The target was a co-chaperone DjlA N-terminal domain-containing protein from Myxococcota.

Target sequence: MSLANLVPAGVKPSTEQSDVLLELAYLATAVDGRLDDEELAAFKLLVGRLHGKAPSDSAVDALLDRFAGNVEHAEISERVQKLAPALPEGLRPLAFKLAVGLGVADLDASEEESDLQVVLAEALGLDEDRVDELTAEVFASLDAGEES

Starting minibinder sequence: NKEKAKLIRLAKIIQLGFNQWAFLAGNRIKFKYRKKYEKELKEGKDEKRKKEIEEYLEEIAKPINAVVEAIQKDFQKELDKVLQEQLKIVDALN

The predicted pose of the binder on its target:
């Protein structure tokens, strides 16, 4: 169940783009400001995949502290709506897939995470058919990722 | 038994995908209603009016949530039936 497998081979976002991808996935999943143990483990692997090396625990903690700080005085949905347009169109499908994948890392769906996914999809400019395709790709990856 | 464990996991993933889809479908409808009042809820100064809007949005959400929950339960019942039949087939082949 490796979230890193959602990142296609040869896709190499800039450091800035990678951190936007990570923040959007965090915001869509950490509705109450926390990632559970399985989500945190998935997040660490994603950081390693996007940054190109396994992160230290302190590096991950610093990222999460920064992301939480960005919404300390603002609504999460407002931050999502500000960040999503900063991504080039080619990375927007990936942003959505990573948010869905992080949210189901513990094999539970929640209404609250789904609410933020609606906001995210609109902010990324993804229509309902595209969202359904991308979600199906994530769930297909969950089945294929059983080995690892 | 590995074959049975794979079937149980597949059924869990299928149920997860349906539950996610059902939540998303319900939330798309709720989002359309909330979008109509977004400016007033964020910028309005009439706190009584804002409370009335939140109560209205909650009343709309109740039947949507009930339908989502009902279809998730119905899907689970049918998926469980299919899973049990598949497990019987695996047992018969052993």
């Amino acid at each position: 169940m490796s979230l890193a497998n959602l990142v296609p081979a040869g896709v190499k976002p800039s450091t800035e783009q990678s951190d936007v991808l990570l923040e959007l996935a965090y915001l869509a999943t950490a509705v109450d400001g926390r990632l559970d143990d399985e989500e945190l483990a998935a997040f660490k692997l994603l950081v390693g995949r996007l940054h190109g090396k396994a992160p230290s625990d302190s590096a991950v903690d610093a990222l999460l502290d920064r992301f939480a700080g960005n919404v300390e005085h603002a609504e999460i949905s407002e931050r999502v709506q500000k960040l999503a347009p900063a991504l080039p169109e080619g990375l927007r499908p990936l942003a959505f897939k990573l948010a869905v994948g992080l949210g189901v890392a513990d094999l539970d769906a929640s209404e609250e995470e789904s609410d933020l996914q609606v906001v995210l999809a609109e902010a990324l400019g993804l229509d309902e058919d595209r969202v359904d395709e991308l979600t199906a790709e994530v769930f297909a990856s969950l089945d294929a990722g059983e080995e690892s | 038994n590995k074959e049975k464990a794979k079937l149980i996991r597949l059924a869990k993933i299928i149920q997860l995908g349906f539950n996610q889809w059902a939540f998303l479908a319900g939330n798309r409808i709720k989002f359309k209603y909330r979008k109509k009042y977004e400016k007033e809820l964020k910028e309005g100064k009439d706190e009584k009016r804002k409370k009335e809007i939140e109560e209205y949005l909650e009343e709309i959400a109740k039947p949507i949530n009930a339908v989502v929950e009902a279809i998730q339960k119905d899907f689970q019942k049918e998926l469980d039936k299919v899973l049990q039949e598949q497990l019987k087939i695996v047992d018969a082949l052993n």

All structures and effects on binding were computed, and none was tested by experiment.

In trial 1, the F23L/N27L/E38D variant showed far poorer predicted binding than the starting design. The binder's Phe23 had rested on target Ala109, Ser110 and Glu111, its Asn27 had hydrogen-bonded to target Ser114 and the Glu111 backbone, and its Glu38 had only grazed the target. Leucine cannot replace those side-chain hydrogen bonds, a plausible cost, but the variant could not be placed reliably and no swap was isolated.

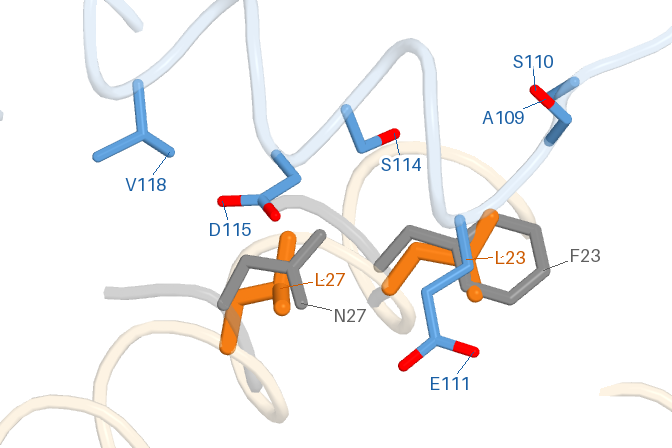
N27L and F23L near target Ala109, Glu111 and Ser114, with old side chains in gray, new ones in orange and target residues in blue. In every panel, a dashed line is a polar contact in that particular model; the text follows the consensus of the predictions, so the two can differ.

With F23Y in trial 2, the modeled association seemed to hold. The binder's Tyr23 covered target Ala109, Ser110 and Glu111 as phenylalanine had, although its backbone hydrogen bond to target Ser114 was absent. This patch apparently accepted either aromatic ring. The starting design remained the running best.

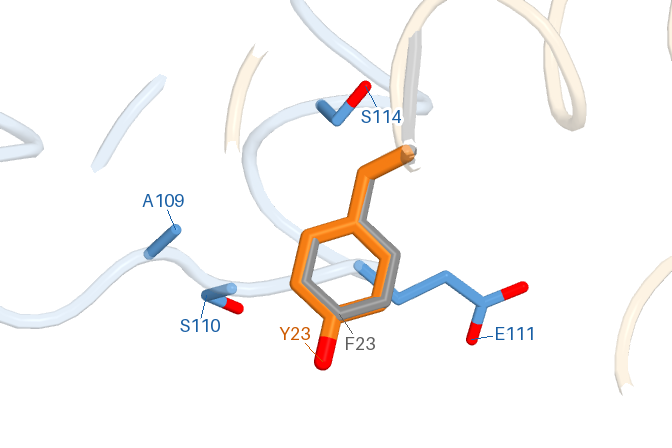
F23Y beside target Ala109, Ser110, Glu111 and Ser114.

Trial 3 combined R28N and E38M; predicted binding was diminished. The binder's Arg28 had lain against target Glu128 and formed a salt bridge with target Asp132. Short, neutral asparagine cannot form that bridge, but the modeled complex was too uncertain to assign a cause.

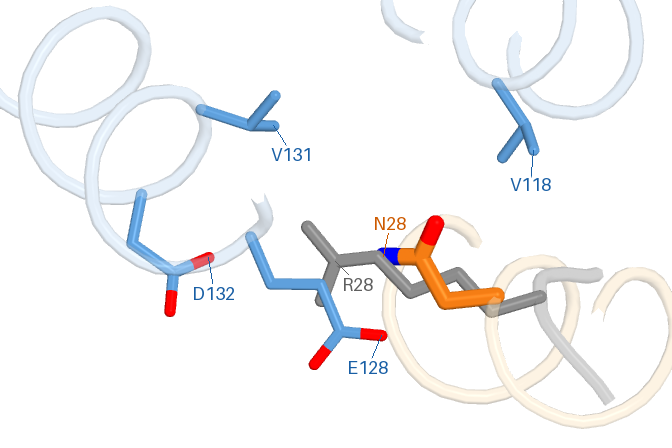
R28N near target Glu128, Val131 and Asp132.

Edited by L16M, L24E and R28Y in trial 4, the binder was predicted to bind much less strongly. Its Leu16 had occupied a patch including target Val104, Leu107 and Phe139. No dependable arrangement emerged for the variant. Adding a glutamate while removing an arginine may have made the helix less suited to this acidic target.

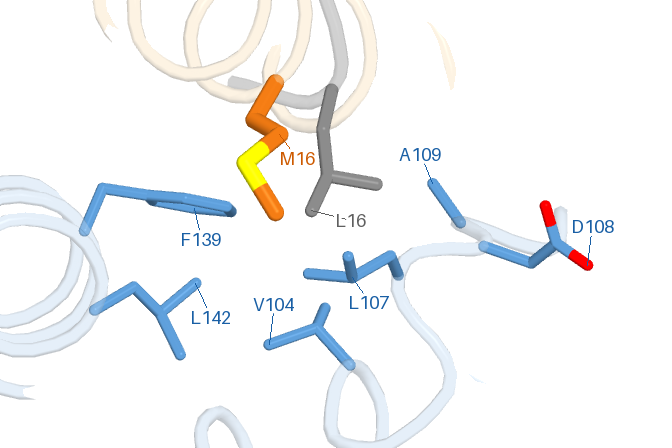
L16M, with the variant laid onto the earlier design's pose, near target Val104, Leu107 and Phe139.

Relative to the running best, R9N, N27R and K30R in trial 5 were predicted to strongly disfavor complex formation. The binder's Arg9 and Lys30 had formed salt bridges with target Glu146 and Glu111, respectively. The swaps removed the first charge, lengthened the second side chain and replaced the compact hydrogen-bonding Asn27. Any of these could have mattered, and the new contacts were unresolved.

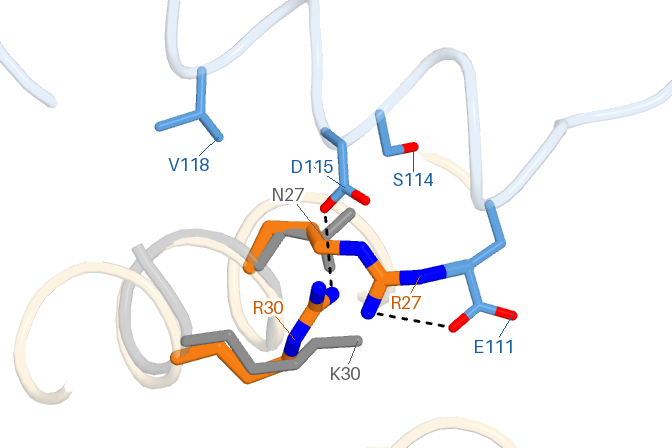
N27R and K30R near target Glu111, Ser114 and Asp115.

In trial 6, K12Q, F23H and K35F together appeared highly detrimental to predicted binding. The binder's Lys12 had made little contact, but its Lys35 had paired with target Glu122. Losing that charge, or placing a smaller, more polar ring at binder position 23, may have contributed, although the model settled on no clear binding mode.

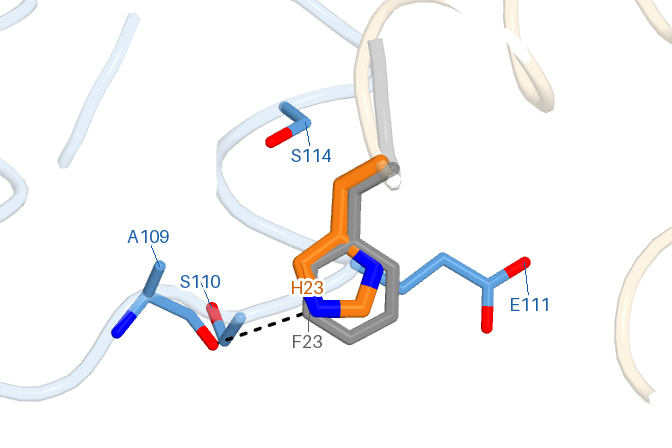
F23H beside target Ala109, Ser110, Glu111 and Ser114.

The L16M/Q20N variant of trial 7 showed essentially unchanged predicted binding. The binder's Met16 kept most of leucine's contacts, while its shorter Asn20 stayed on target Phe139 but lost the hydrogen bond to target Gln117. That bond therefore seemed dispensable, and L16M alone was an unlikely explanation for trial 4.

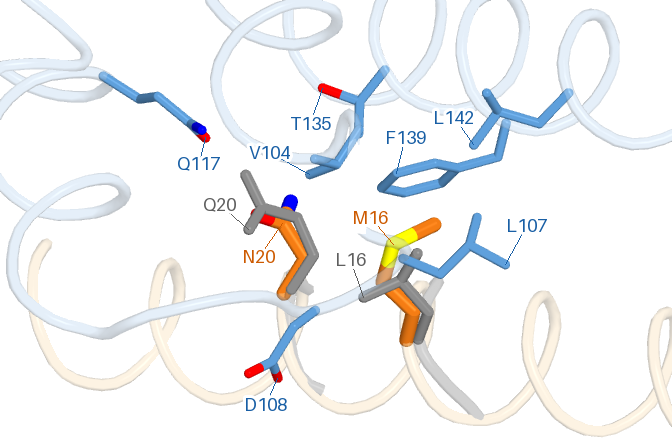
L16M and Q20N near target Val104, Leu107, Gln117 and Phe139.

With L24F, N27M and R28K in trial 8, the modeled association deteriorated sharply, leaving no trustworthy complex. Methionine could not reproduce the hydrogen bonds of binder Asn27 to target Glu111 and Ser114. Replacing this asparagine had again accompanied a large decline, though always alongside other swaps.

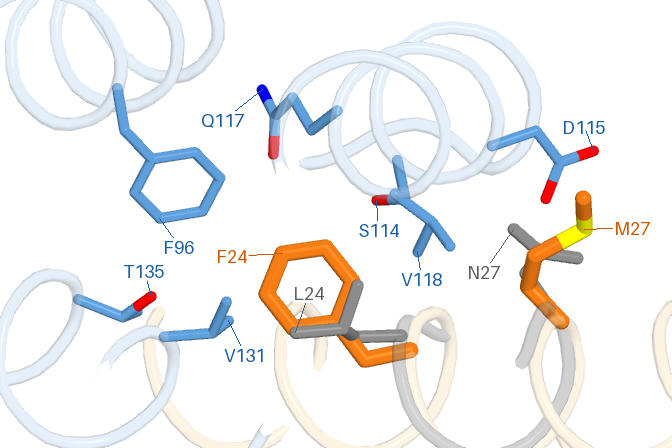
L24F and N27M near target Ser114, Asp115, Gln117 and Val118.

Trial 9 paired F23Y with R28G; predicted binding was enhanced, and both swaps entered the running best. The binder's Gly28 gave up arginine's contacts with target Glu128 and Asp132, while its Leu24 gained packing against target Ser114. Since F23Y alone had been neutral, R28G appeared responsible, alone or in concert with the tyrosine. The contacts did not clearly explain the gain.

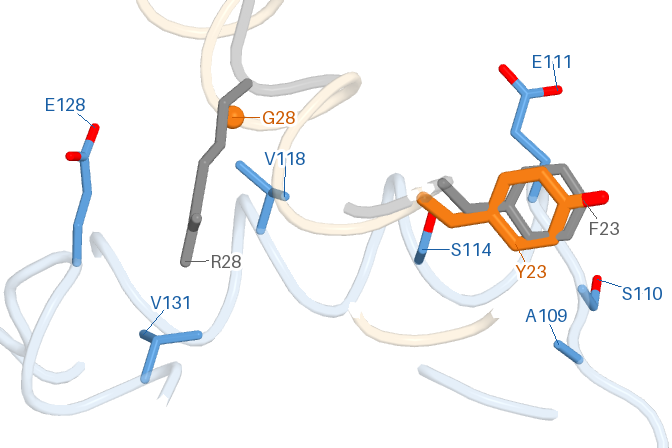
F23Y and R28G near target Glu111, Ser114, Val118 and Glu128.

Edited by G17Y in trial 10, the binder was expected to bind more strongly, and the swap was carried forward. Its Gly17 had scarcely reached target Phe139, whereas Tyr17 lay against target Thr135, Ala136 and Phe139. The ring probably helped by covering a largely nonpolar surface that glycine had left open, and replacing glycine may also have steadied the binder helix.

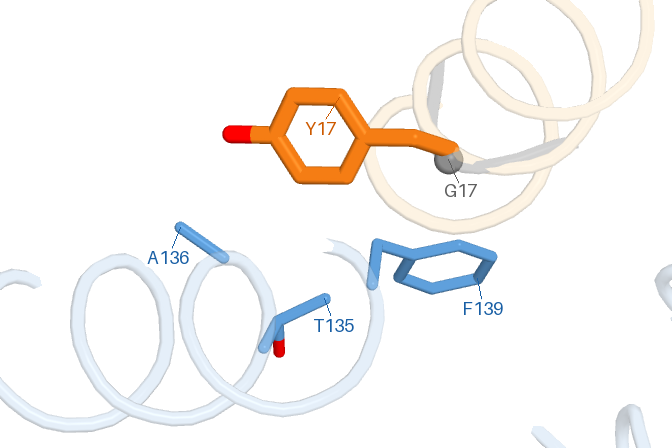
G17Y beside target Thr135, Ala136 and Phe139.

Against this new running best, L24Q and F31R in trial 11 were predicted to markedly disfavor complex formation. The binder's Gln24 exchanged leucine's packing on target Ser114 and Thr135 for a hydrogen bond to target Gln117. Its Arg31 stayed against target Val118 and Val119 and formed a salt bridge with target Glu122. In this background, the new polar contacts apparently did not compensate for two lost hydrophobic side chains.

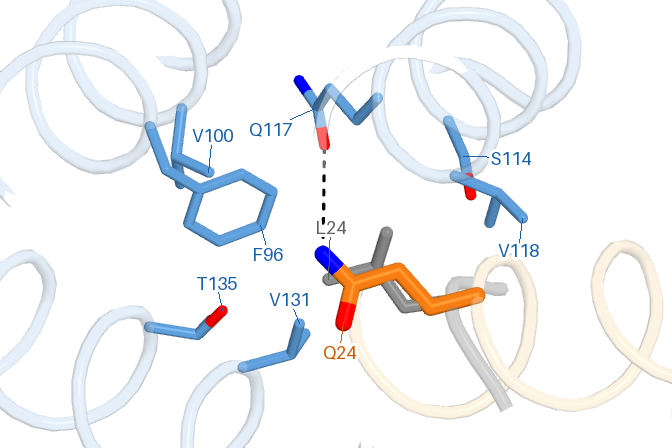
L24Q near target Ser114, Gln117 and Thr135.

In trial 12, L10P, Y17F and F31A appeared detrimental to predicted binding. The binder's Phe17 retained tyrosine's contacts, but its Ala31 lost most of the packing on target Val118, Val119 and Glu122. Backbone hydrogen bonds from binder Tyr23 and Leu24 to target Ser114 also disappeared. The missing ring and a helix-disrupting proline were both plausible causes.

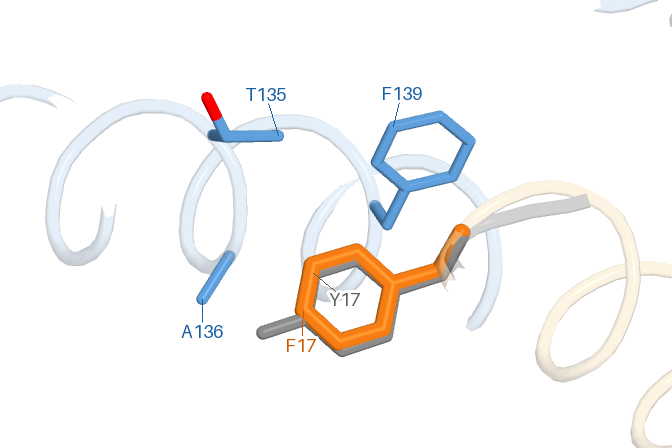
Y17F beside target Thr135, Ala136 and Phe139.

The K6R/L16A/Q20T variant of trial 13 showed better predicted binding and became the running best. The binder's Arg6 made no lasting contact, its Ala16 retained target Leu107 and Phe139, and its Thr20 stayed on Phe139 without the bond to target Gln117. Binder Ile13 and Tyr23 gained packing on target Leu107 and Ser114, respectively. Smaller side chains may have let the helix settle more closely, but no single swap could be credited.

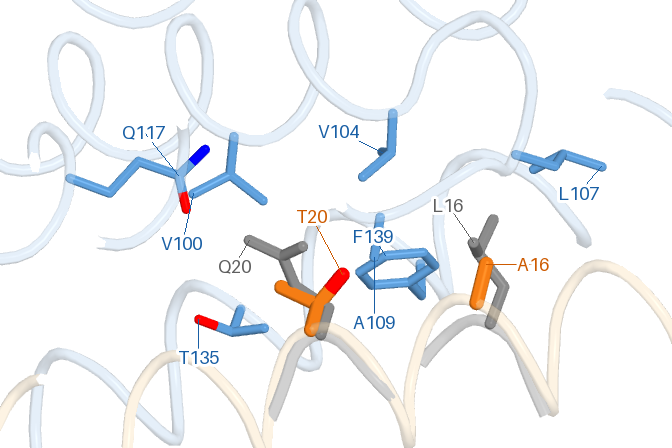
Q20T and L16A near target Val104, Leu107, Gln117 and Phe139.

With L24Q and G28R in trial 14, the modeled association seemed to hold, and neither swap was kept. The binder's Gln24 hydrogen-bonded to target Gln117 and Thr135. Its Arg28 formed a salt bridge with target Glu128 while its Lys32 lost one to the same residue, suggesting an exchange of partners with little net benefit.

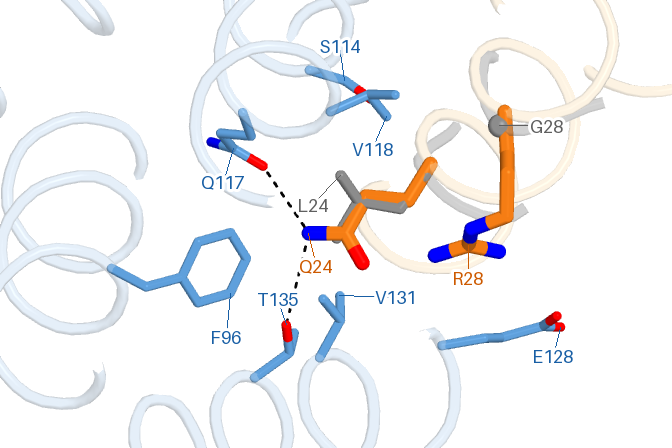
L24Q and G28R near target Gln117, Glu128 and Thr135.

Trial 15 applied L24Q and F31R to the current running best; predicted binding was preserved, and the pair was not adopted. The binder's Gln24 bonded to target Gln117 and Thr135, while its Arg31 paired with target Asp115 and lay against target Val119. The pair had been costly in trial 11, so its effect seemed to depend on the surrounding binder sequence, perhaps through these different polar partners.

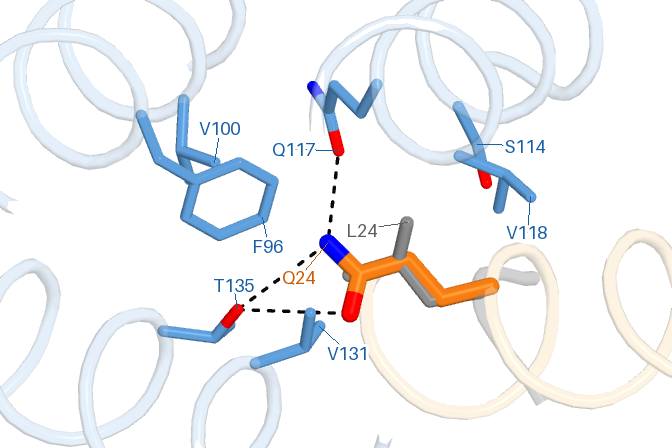
L24Q among target Phe96, Ser114, Gln117 and Thr135.

Edited by K36P and D80N in trial 16, the binder was predicted to bind about as strongly, and the running best stood. Neither position, in the binder's first and second helices respectively, held a stable target contact before or after. That probably explained why even proline was tolerated.

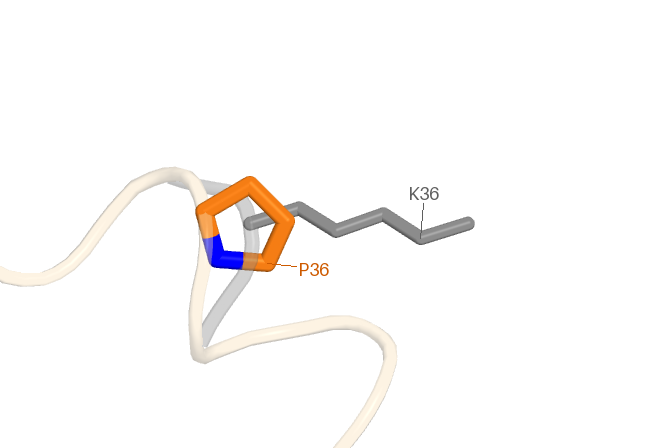
K36P, with no target residue close enough to be drawn.

Relative to the running best, W21L in trial 17 was predicted to strongly disfavor complex formation. The binder's Trp21 had only brushed target Asp132, yet the leucine variant could not be positioned with confidence. Direct contacts did not explain the loss; the large ring may have supported the binder's fold or neighboring side chains.

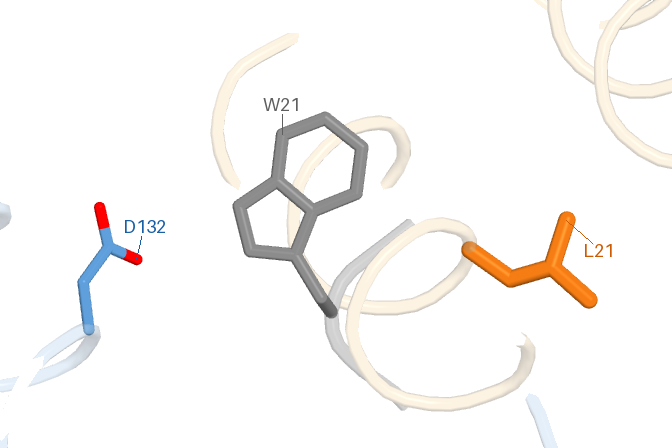
W21L, with the variant laid onto the earlier design's pose, near target Asp132.

The best design overall came from trial 13 and carried K6R, L16A, G17Y, Q20T, F23Y and R28G. Its predicted binding was far better than that of the starting design, and its interface was modeled with confidence.

Final sequence: NKEKARLIRLAKIIQAYFNTWAYLAGNGIKFKYRKKYEKELKEGKDEKRKKEIEEYLEEIAKPINAVVEAIQKDFQKELDKVLQEQLKIVDALN

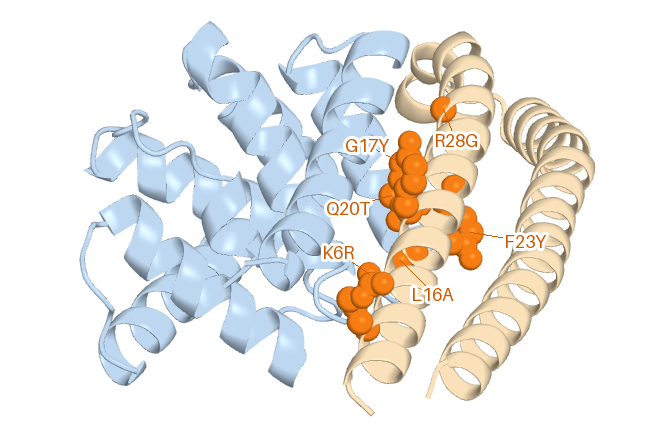
The whole final complex, with the target in pale blue, the binder in pale orange and side chains that differ from the start as orange spheres.

Against this target, the predictions favored a binder whose first helix combined nonpolar packing with positive charge. Around target Phe139, they favored binder Ile13, an aromatic ring at position 17 and, as a jointly tested pair, the small Ala16 and Thr20. Farther along, the preferred binder placed phenylalanine or tyrosine at position 23 over target Ala109 to Glu111, Leu24 against target Ser114, and Phe31 on target Val118. Its Asn27 hydrogen-bonded to target Glu111, Ser114 and Asp115, while position 28 needed no side chain. Binder Arg9, Lys30, Lys32 and Lys35 paired with target Glu146, Glu111, Glu128 and Glu122, respectively.

The predictions argued against replacing binder Trp21 with leucine and, less directly, against disturbing binder Asn27 or removing the charges at positions 9 and 35. Exchanging the binder's hydrophobic residues at positions 24 and 31 for polar ones added hydrogen bonds and salt bridges, but at best left predicted binding unchanged.